User: The target here is an ArsR family transcriptional regulator from Pleomorphomonas, and the binder is a 93-residue minibinder.
Target sequence: MTDFATRVREEARLIILRTLAGEASASSNSSLLQSALESWGISKSREWVHAELRQLADVGAVTAEAQGSVLLVTLTQRGLDHVDRKIALDGVKRPSLSIV
Starting design: NELEKELKKLTEELAKVSEELYDAAQFALDYVEDFYEAEDDPEAFSEEELEEAFEIFSKQGNHMPPRYRREYERLLRDLRREMFRELREWKRR

A model of the two together, with the target as the first chain:
């Protein structure tokens, strides 16, 4: 059984990737992503969000570049492929259903 | 247990609306299923964790169409009440 904190991180990572995939530029920043997580009930500090973004960058799902107090974040092809169920990234919740 | 079955049914209905909503409701359902599966282990959960979990789950409903949101919020409210009651009983010695 995976502990709850780990489940929250995995949920947040998927939410982040889906949020980026919905942007025309496939890009956002950590402040806006924090707000998106808040709308889904995950109310965490900026530092918590930055740690999750760095983890996503470590698995190649996003690029994250520091700019002042925020990270500029762009979805990579690998991150989009996870959202589209073409690959499975470690530590990110899988989208639940592939339509036949 | 009956509330768990109702949540499972609703989760399946949400799959017809969107994958994103299905995934959100499945998150709550998995937690509820784990809770009832661990009833013999009172150290597996805490009131602080249940509070955080249900705060998250309730906000997932904000993304649902109104009829699904009303049912989802009702189920969560009843599950929260029951799960807190059971957790307190499990920890009492």
């Amino acid at each position: 059984m995976t502990d709850f904190a780990t489940r929250v991180r995995e949920e947040a990572r998927l939410i982040i990737l889906r949020t980026l995939a919905g942007e025309a530029s496939a890009s956002s920043n950590s402040s806006l992503l924090q707000s998106a997580l808040e709308s889904w009930g995950i109310s965490k500090s900026r530092e918590w969000v930055h740690a999750e973004l760095r983890q996503l960058a470590d698995v190649g799902a996003v690029t994250a570049e520091a700019q002042g107090s925020v990270l500029l974040v762009t979805l990579t092809q690998r991150g989009l492929d996870h959202v589209d169920r073409k690959i499975a990234l470690d530590g990110v919740k899988r989208p639940s259903l592939s339509i036949v | 247990n009956e509330l768990e079955k109702e949540l499972k049914k609703l989760t399946e209905e949400l799959a017809k609306v969107s994958e994103e909503l299905y995934d959100a409701a499945q998150f709550a359902l998995d937690y509820v299923e784990d809770f009832y599966e661990a009833e013999d282990d009172p150290e597996a959960f805490s009131e602080e964790e249940l509070e955080e979990a249900f705060e998250i789950f309730s906000k997932q409903g904000n993304h649902m169409p109104p009829r699904y949101r009303r049912e989802y919020e009702r189920l969560l409210r009843d599950l929260r009440r029951e799960m807190f009651r059971e957790l307190r009983e499990w920890k009492r010695r």
What is this target, and where does the binder sit?

Advisor: ArsR family proteins are DNA-binding regulators, many of them metal-responsive; the sequence shown may be one domain. The site combines target helix residues, including Phe4, Arg7, Val8, Glu11, Arg18 and Trp40, with loop residues such as Lys44 and the stretch from Lys93 to Ile99. Binder helices 2 and 3 do the touching. On helix 2, Asp23 pairs with target Arg18, Asp34 with Arg7, and Phe27 lies against Phe4, Arg7, Val8 and Glu11. On helix 3, Ile56 meets Phe4 and Val8, while Glu52 pairs with Lys44. Structures and outcomes alike are computed, not measured: each variant is judged on a modelled complex and how its interface scores.

User: Trial 1 combines two mutations, phenylalanine 27 to proline in helix 2 and alanine 44 to proline in a loop. How does the pair fare?

Advisor: It ranks far lower than the incumbent, which stays the starting design. Phe27 covers four target residues, whereas Ala44 has no steady contact. With both prolines, the model finds no trustworthy placement, so no new contacts can be read. Proline fits poorly in the middle of a helix, which probably hurts at 27, though the two changes are not separated.

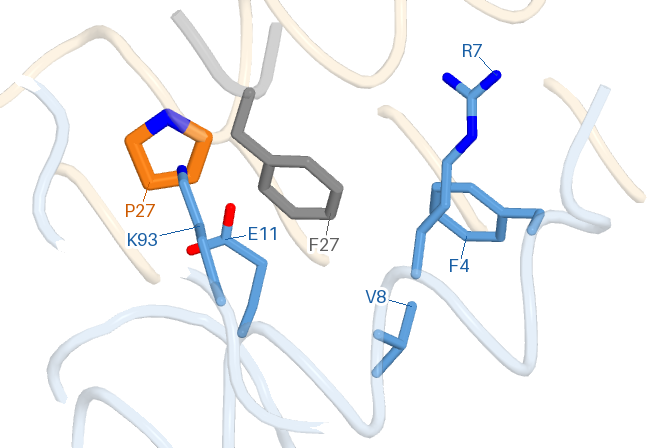
Phenylalanine 27 to proline, laid onto the earlier pose, near target Phe4, Arg7, Val8 and Glu11; old side chain gray, new one orange, target residues blue. Only one of the repeated predictions is pictured each time, with dashes for its possible hydrogen bonds; only those that persist from model to model count as bonds in the text.

User: Trial 2 changes aspartate 30 to glutamate, also in helix 2. Does the extra length matter?

Advisor: The mutation is predicted to be neutral, and the starting design remains the incumbent. Asp30 only grazes target Arg7, and so does Glu30. The negative charge is kept, which likely explains why so little changes.

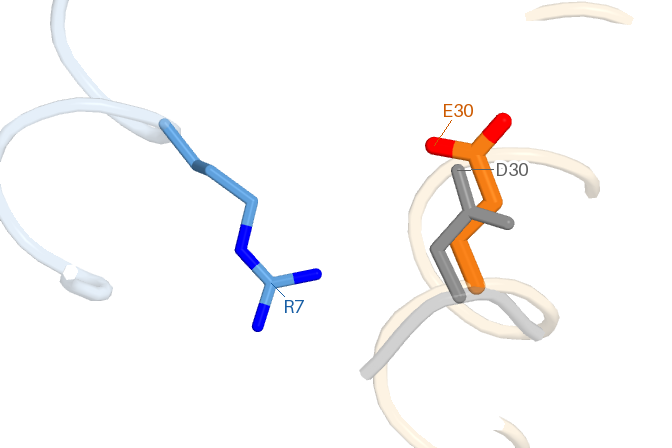
Aspartate 30 to glutamate, with target Arg7.

User: Trial 3 takes tyrosine 22 to histidine, in the same helix. What happens at the loop it faces?

Advisor: There is no real change in rank, so the incumbent stands. Tyr22 rests on target Ser96, and His22 does too; nearby, binder Glu19 picks up a contact with Ser98. One aromatic ring replaces another, presumably enough to hold this spot.

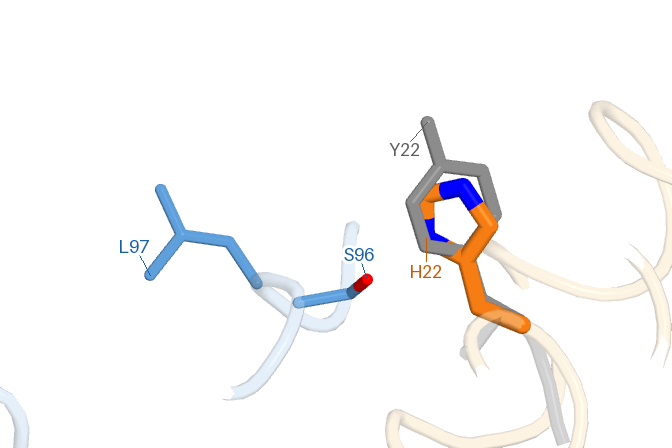
Tyrosine 22 to histidine, beside target Ser96 and Leu97.

User: Trial 4 pairs alanine 24 to glutamate, in helix 2, with lysine 59 to isoleucine, in helix 3. What does the prediction say?

Advisor: The modelled interface deteriorates badly, and the starting design is kept. Ala24 sits against target Trp40 and Lys59 against Gly41. In the double mutant the binder has no reliable placement, so neither new side chain can be assigned a contact. A larger, charged glutamate may not fit where a small alanine met Trp40, but the isoleucine could share the blame.

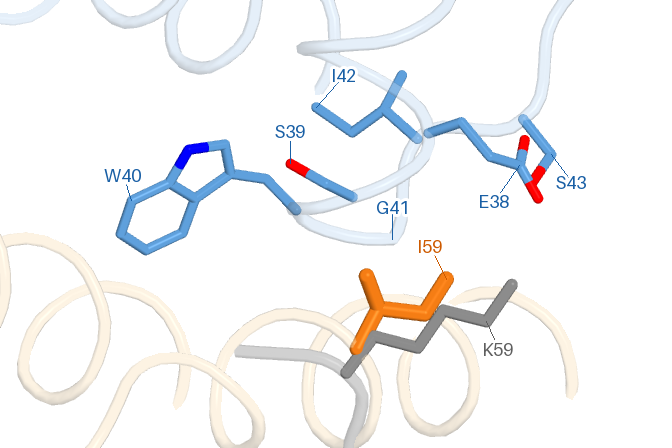
Lysine 59 to isoleucine, laid onto the earlier pose, near target Glu38, Trp40 and Gly41.

User: Trial 5 makes two changes in helix 2: glutamate 20 to phenylalanine and aspartate 30 to leucine. Do they help?

Advisor: No, the pair ranks lower, and the incumbent is unchanged. Phe20 still covers target Arg18 and Trp40, as Glu20 did, and Leu30 still just grazes Arg7. Even new hydrogen bonds, from the backbone of Glu19 to Arg18 and from Gln26 to Ser96, do not rescue it. Both mutations remove a negative charge near an arginine, a likely cost, though their shares are unknown.

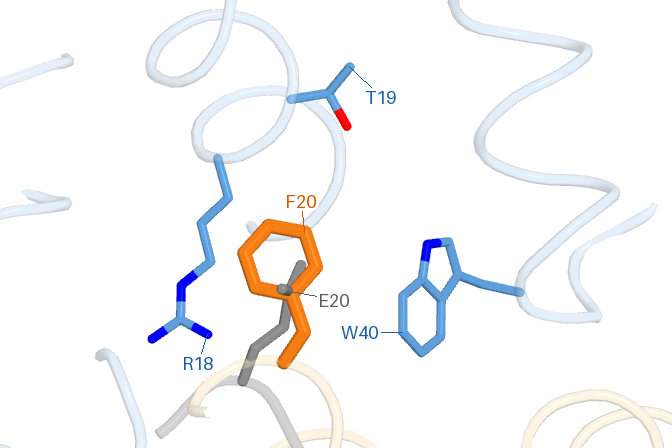
Glutamate 20 to phenylalanine, with target Arg18 and Trp40.

User: Trial 6 changes glutamine 60 to arginine, in helix 3. How does that compare?

Advisor: It ranks higher, so arginine 60 is carried forward in a new incumbent. Gln60 only lies against target Trp40. Arg60 keeps that contact, forms a salt bridge with Glu11 and hydrogen-bonds to the backbone of Trp40. The bond from Asp23's backbone to Lys93 disappears, but the positive charge facing Glu11 plausibly outweighs it.

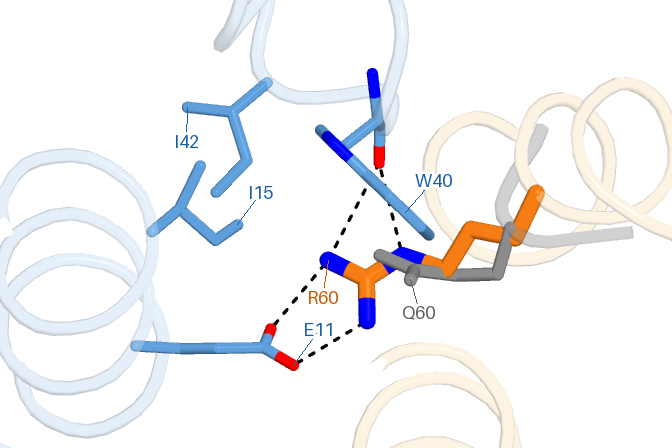
Glutamine 60 to arginine, with target Glu11 and Trp40.

User: Trial 7 sets two mutations on that incumbent: phenylalanine 27 to methionine and alanine 53 to phenylalanine, in helix 3. What is the result?

Advisor: The double mutant is predicted to be deleterious, and the arginine 60 design stays. Met27 keeps target Arg7, Val8 and Glu11 but loses Phe4. Phe53 still touches Phe4, as Ala53 did, and Phe57 joins it there. Ile56 also reaches Val8, and Asp23's backbone bonds to Lys93 again. More contacts do not mean a better rank here; crowding by the bulkier Phe53 is one possible reason, but the pair cannot be untangled.

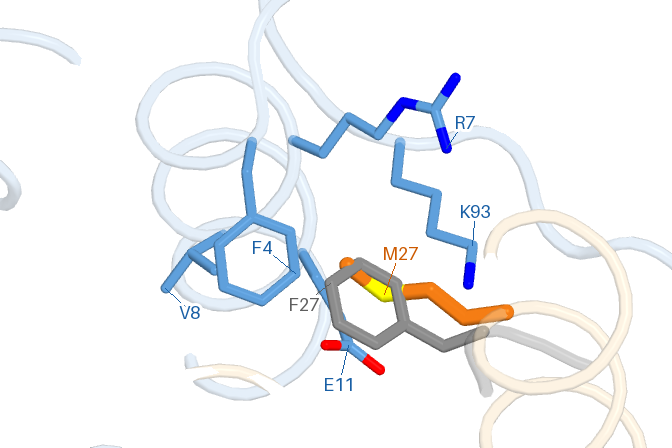
Phenylalanine 27 to methionine, near target Phe4, Arg7, Val8 and Glu11.

User: Trial 8 replaces lysine 16, in helix 1, with glycine. Is it felt at the interface?

Advisor: Hardly: the rank is about level, and the incumbent remains. Neither Lys16 nor Gly16 has a steady target contact. Ile56 gains a contact with target Val8, without a visible benefit. Distance from the target probably accounts for the indifference.

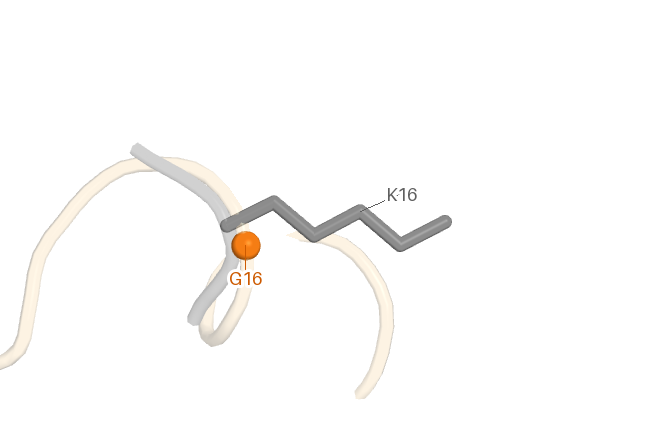
Lysine 16 to glycine, with no target residue close enough to be drawn.

User: Trial 9 joins phenylalanine 45 to glycine, in a loop, with glutamate 49 to asparagine, in helix 3. Where does it land?

Advisor: It lands below the incumbent, which is retained. Phe45 only brushes target Met1, and Gly45 does not reach it. Glu49 lies against Phe4, while Asn49 scarcely meets it. Both new side chains are smaller, so lost coverage at this edge is a fair inference, with no way to divide it between them.

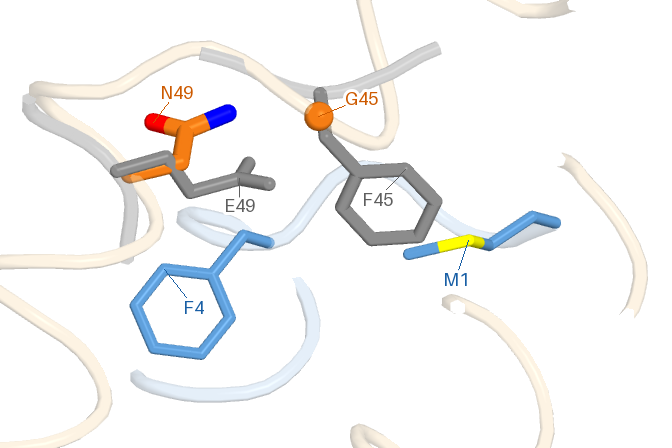
Phenylalanine 45 to glycine and glutamate 49 to asparagine, near target Met1 and Phe4.

User: Trial 10 brings glutamate 52 to glutamine and isoleucine 56 to lysine, both in helix 3. What do they do?

Advisor: Together they rank far lower, and the incumbent holds. Glu52 pairs with target Lys44 and touches Phe4; Ile56 lies on Phe4 and Gly41. The double mutant has no dependable modelled placement. Glutamine lacks the charge that pairs with Lys44, and lysine puts a charge beside greasy Phe4; either or both may be responsible.

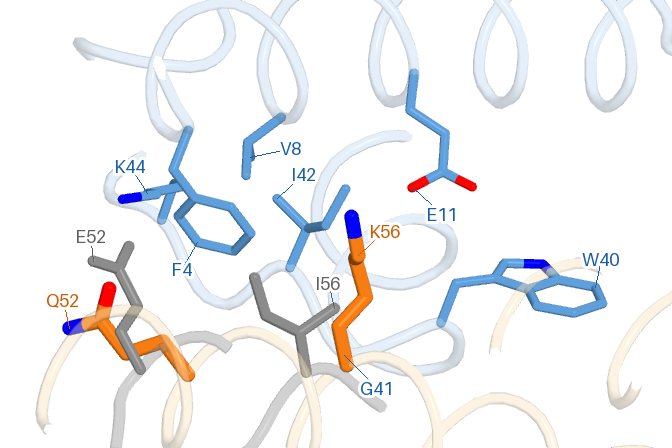
Glutamate 52 to glutamine and isoleucine 56 to lysine, laid onto the earlier pose, near target Phe4, Gly41 and Lys44.

User: Trial 11 swaps threonine 11 for valine, in helix 1. Any effect?

Advisor: The mutation is predicted to be neutral, leaving the incumbent in place. Neither side chain steadily touches the target, and the two are similar in size, so a flat result is unsurprising.

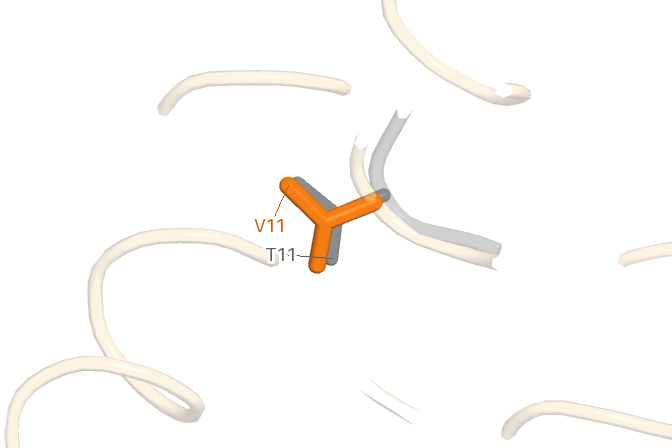
Threonine 11 to valine, with no target residue close enough to be drawn.

User: Trial 12 turns proline 66 into arginine, at helix 4. Does the added charge register?

Advisor: Its rank is essentially unchanged, and the incumbent stays. Pro66 has no steady target contact, and Arg66 finds none either. The new charge apparently has no partner within reach.

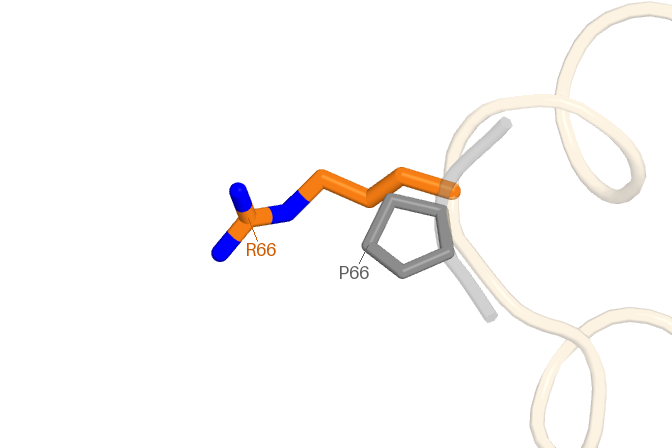
Proline 66 to arginine, with no target residue close enough to be drawn.

User: Trial 13 combines glutamate 19 to proline, near the start of helix 2, with glutamate 73 to tryptophan, in helix 4. How does it rank?

Advisor: Higher, so both mutations join arginine 60 in the new incumbent. The contacts do not readily explain this. Glu19 has salt bridges with target Arg18 and Arg85 and touches Leu97; Pro19 gives these up and rests on Ser96. Asp23's backbone bonds to Lys93 again. Trp73, like Glu73, has no steady target contact. Proline is often tolerated at a helix's start, which may be why it does no harm, but the gain belongs to the pair.

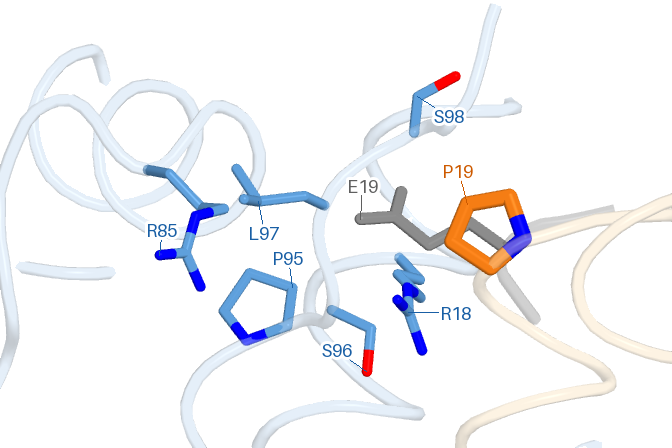
Glutamate 19 to proline, near target Arg18, Arg85, Ser96 and Leu97.

User: Trial 14 reverses a charge in helix 4: aspartate 78 to arginine. Is that noticed?

Advisor: Not appreciably; the rank is about the same and the incumbent is kept. Neither Asp78 nor Arg78 steadily contacts the target, so the reversal probably happens too far away to matter.

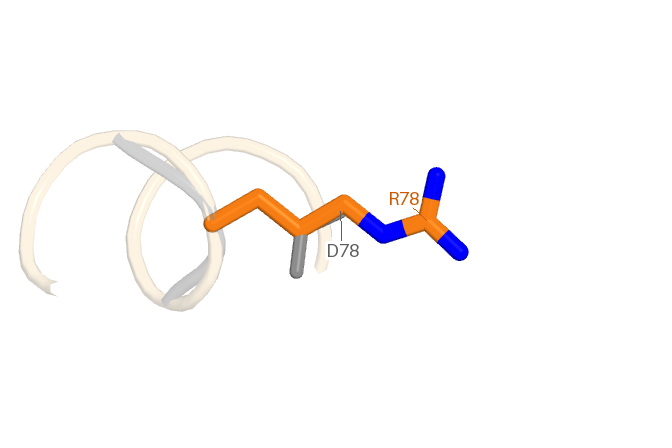
Aspartate 78 to arginine, with no target residue close enough to be drawn.

User: Trial 15 returns to position 27, now phenylalanine to arginine. What does a charge do there?

Advisor: Overall it is predicted to be neutral, so Phe27 stays in the incumbent. Arg27 loses target Phe4 and Val8 but keeps Arg7 and Glu11, adding a salt bridge with Glu11. Elsewhere, Asp34's salt bridge with Arg7, Ala24's contact with Trp40 and the backbone bond from Asp23 to Lys93 all vanish. The new charge pairing may roughly offset those losses.

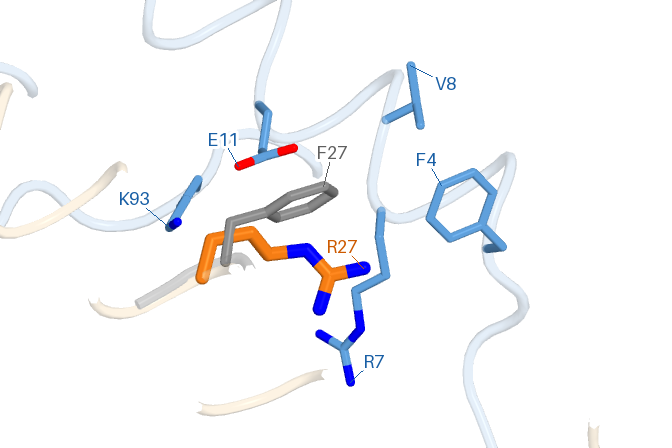
Phenylalanine 27 to arginine, near target Phe4, Arg7, Val8 and Glu11.

User: Trial 16 places two phenylalanines, at alanine 15 in helix 1 and tyrosine 22 in helix 2. Does the extra greasy surface pay off?

Advisor: The rank barely moves, and the incumbent is unchanged. Ala15 only grazes target Ile99, while Phe15 covers Leu97 and Ile99. Phe22 stays on Ser96, as Tyr22 did, and Pro19 gains Leu97. The contacts grow without a predicted gain, and they do not show why.

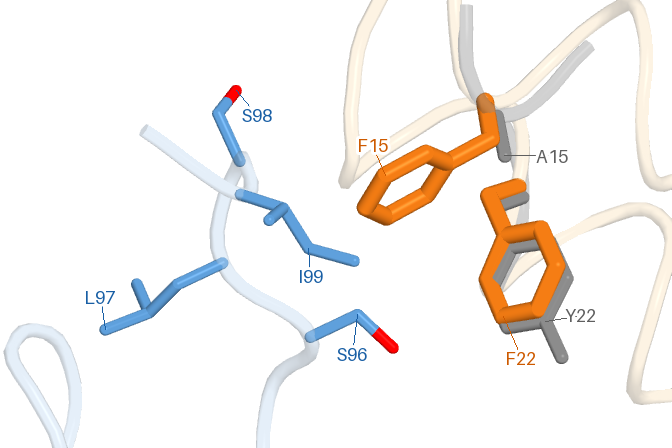
Alanine 15 and tyrosine 22 to phenylalanine, near target Ser96, Leu97 and Ile99.

User: Which design is best overall?

Advisor: The best is the incumbent from trial 13, carrying arginine 60, proline 19 and tryptophan 73. It is predicted to rank far above the starting design, with a confident modelled interface.
Final design: NELEKELKKLTEELAKVSPELYDAAQFALDYVEDFYEAEDDPEAFSEEELEEAFEIFSKRGNHMPPRYRREYWRLLRDLRREMFRELREWKRR

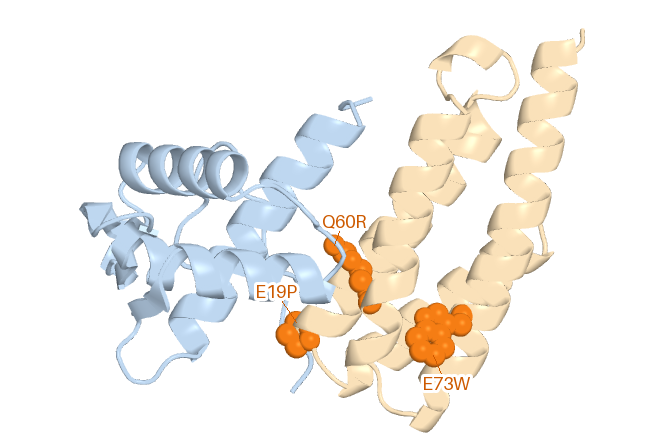
The whole final complex, target pale blue and binder pale orange, with the side chains that differ from the start as orange spheres.

User: What does this target want from a binder?

Advisor: The predictions favor charges that match their partners. Arginine at 60, facing target Glu11 and Trp40, is the clearest lesson, because it was tried alone. Acids at 23, 34 and 52 pair with Arg18, Arg7 and Lys44; 23 and 34 were never varied, and 52 only alongside 56. At 30, a swap between acids is neutral, while losing the acids at 20 and 30 together is unfavorable.

Around Phe4, the models favor keeping isoleucine 56, alanine 53 and glutamate 49, though each was changed only with a partner. Position 27 accepts phenylalanine or arginine; methionine and proline did worse there, again in pairs. A small alanine at 24 suits Trp40, with the same caution. Position 22 seems content with an aromatic ring at Ser96, and histidine 63, untested, bonds with Ser39.

Avoid proline in mid-helix, though it appears acceptable at 19. Be wary of a charge replacing isoleucine 56, or bulk replacing a snug alanine. Do not expect much from single changes at 11, 16, 66 or 78, which lie away from the target, and do not assume that more contacts mean better predicted binding.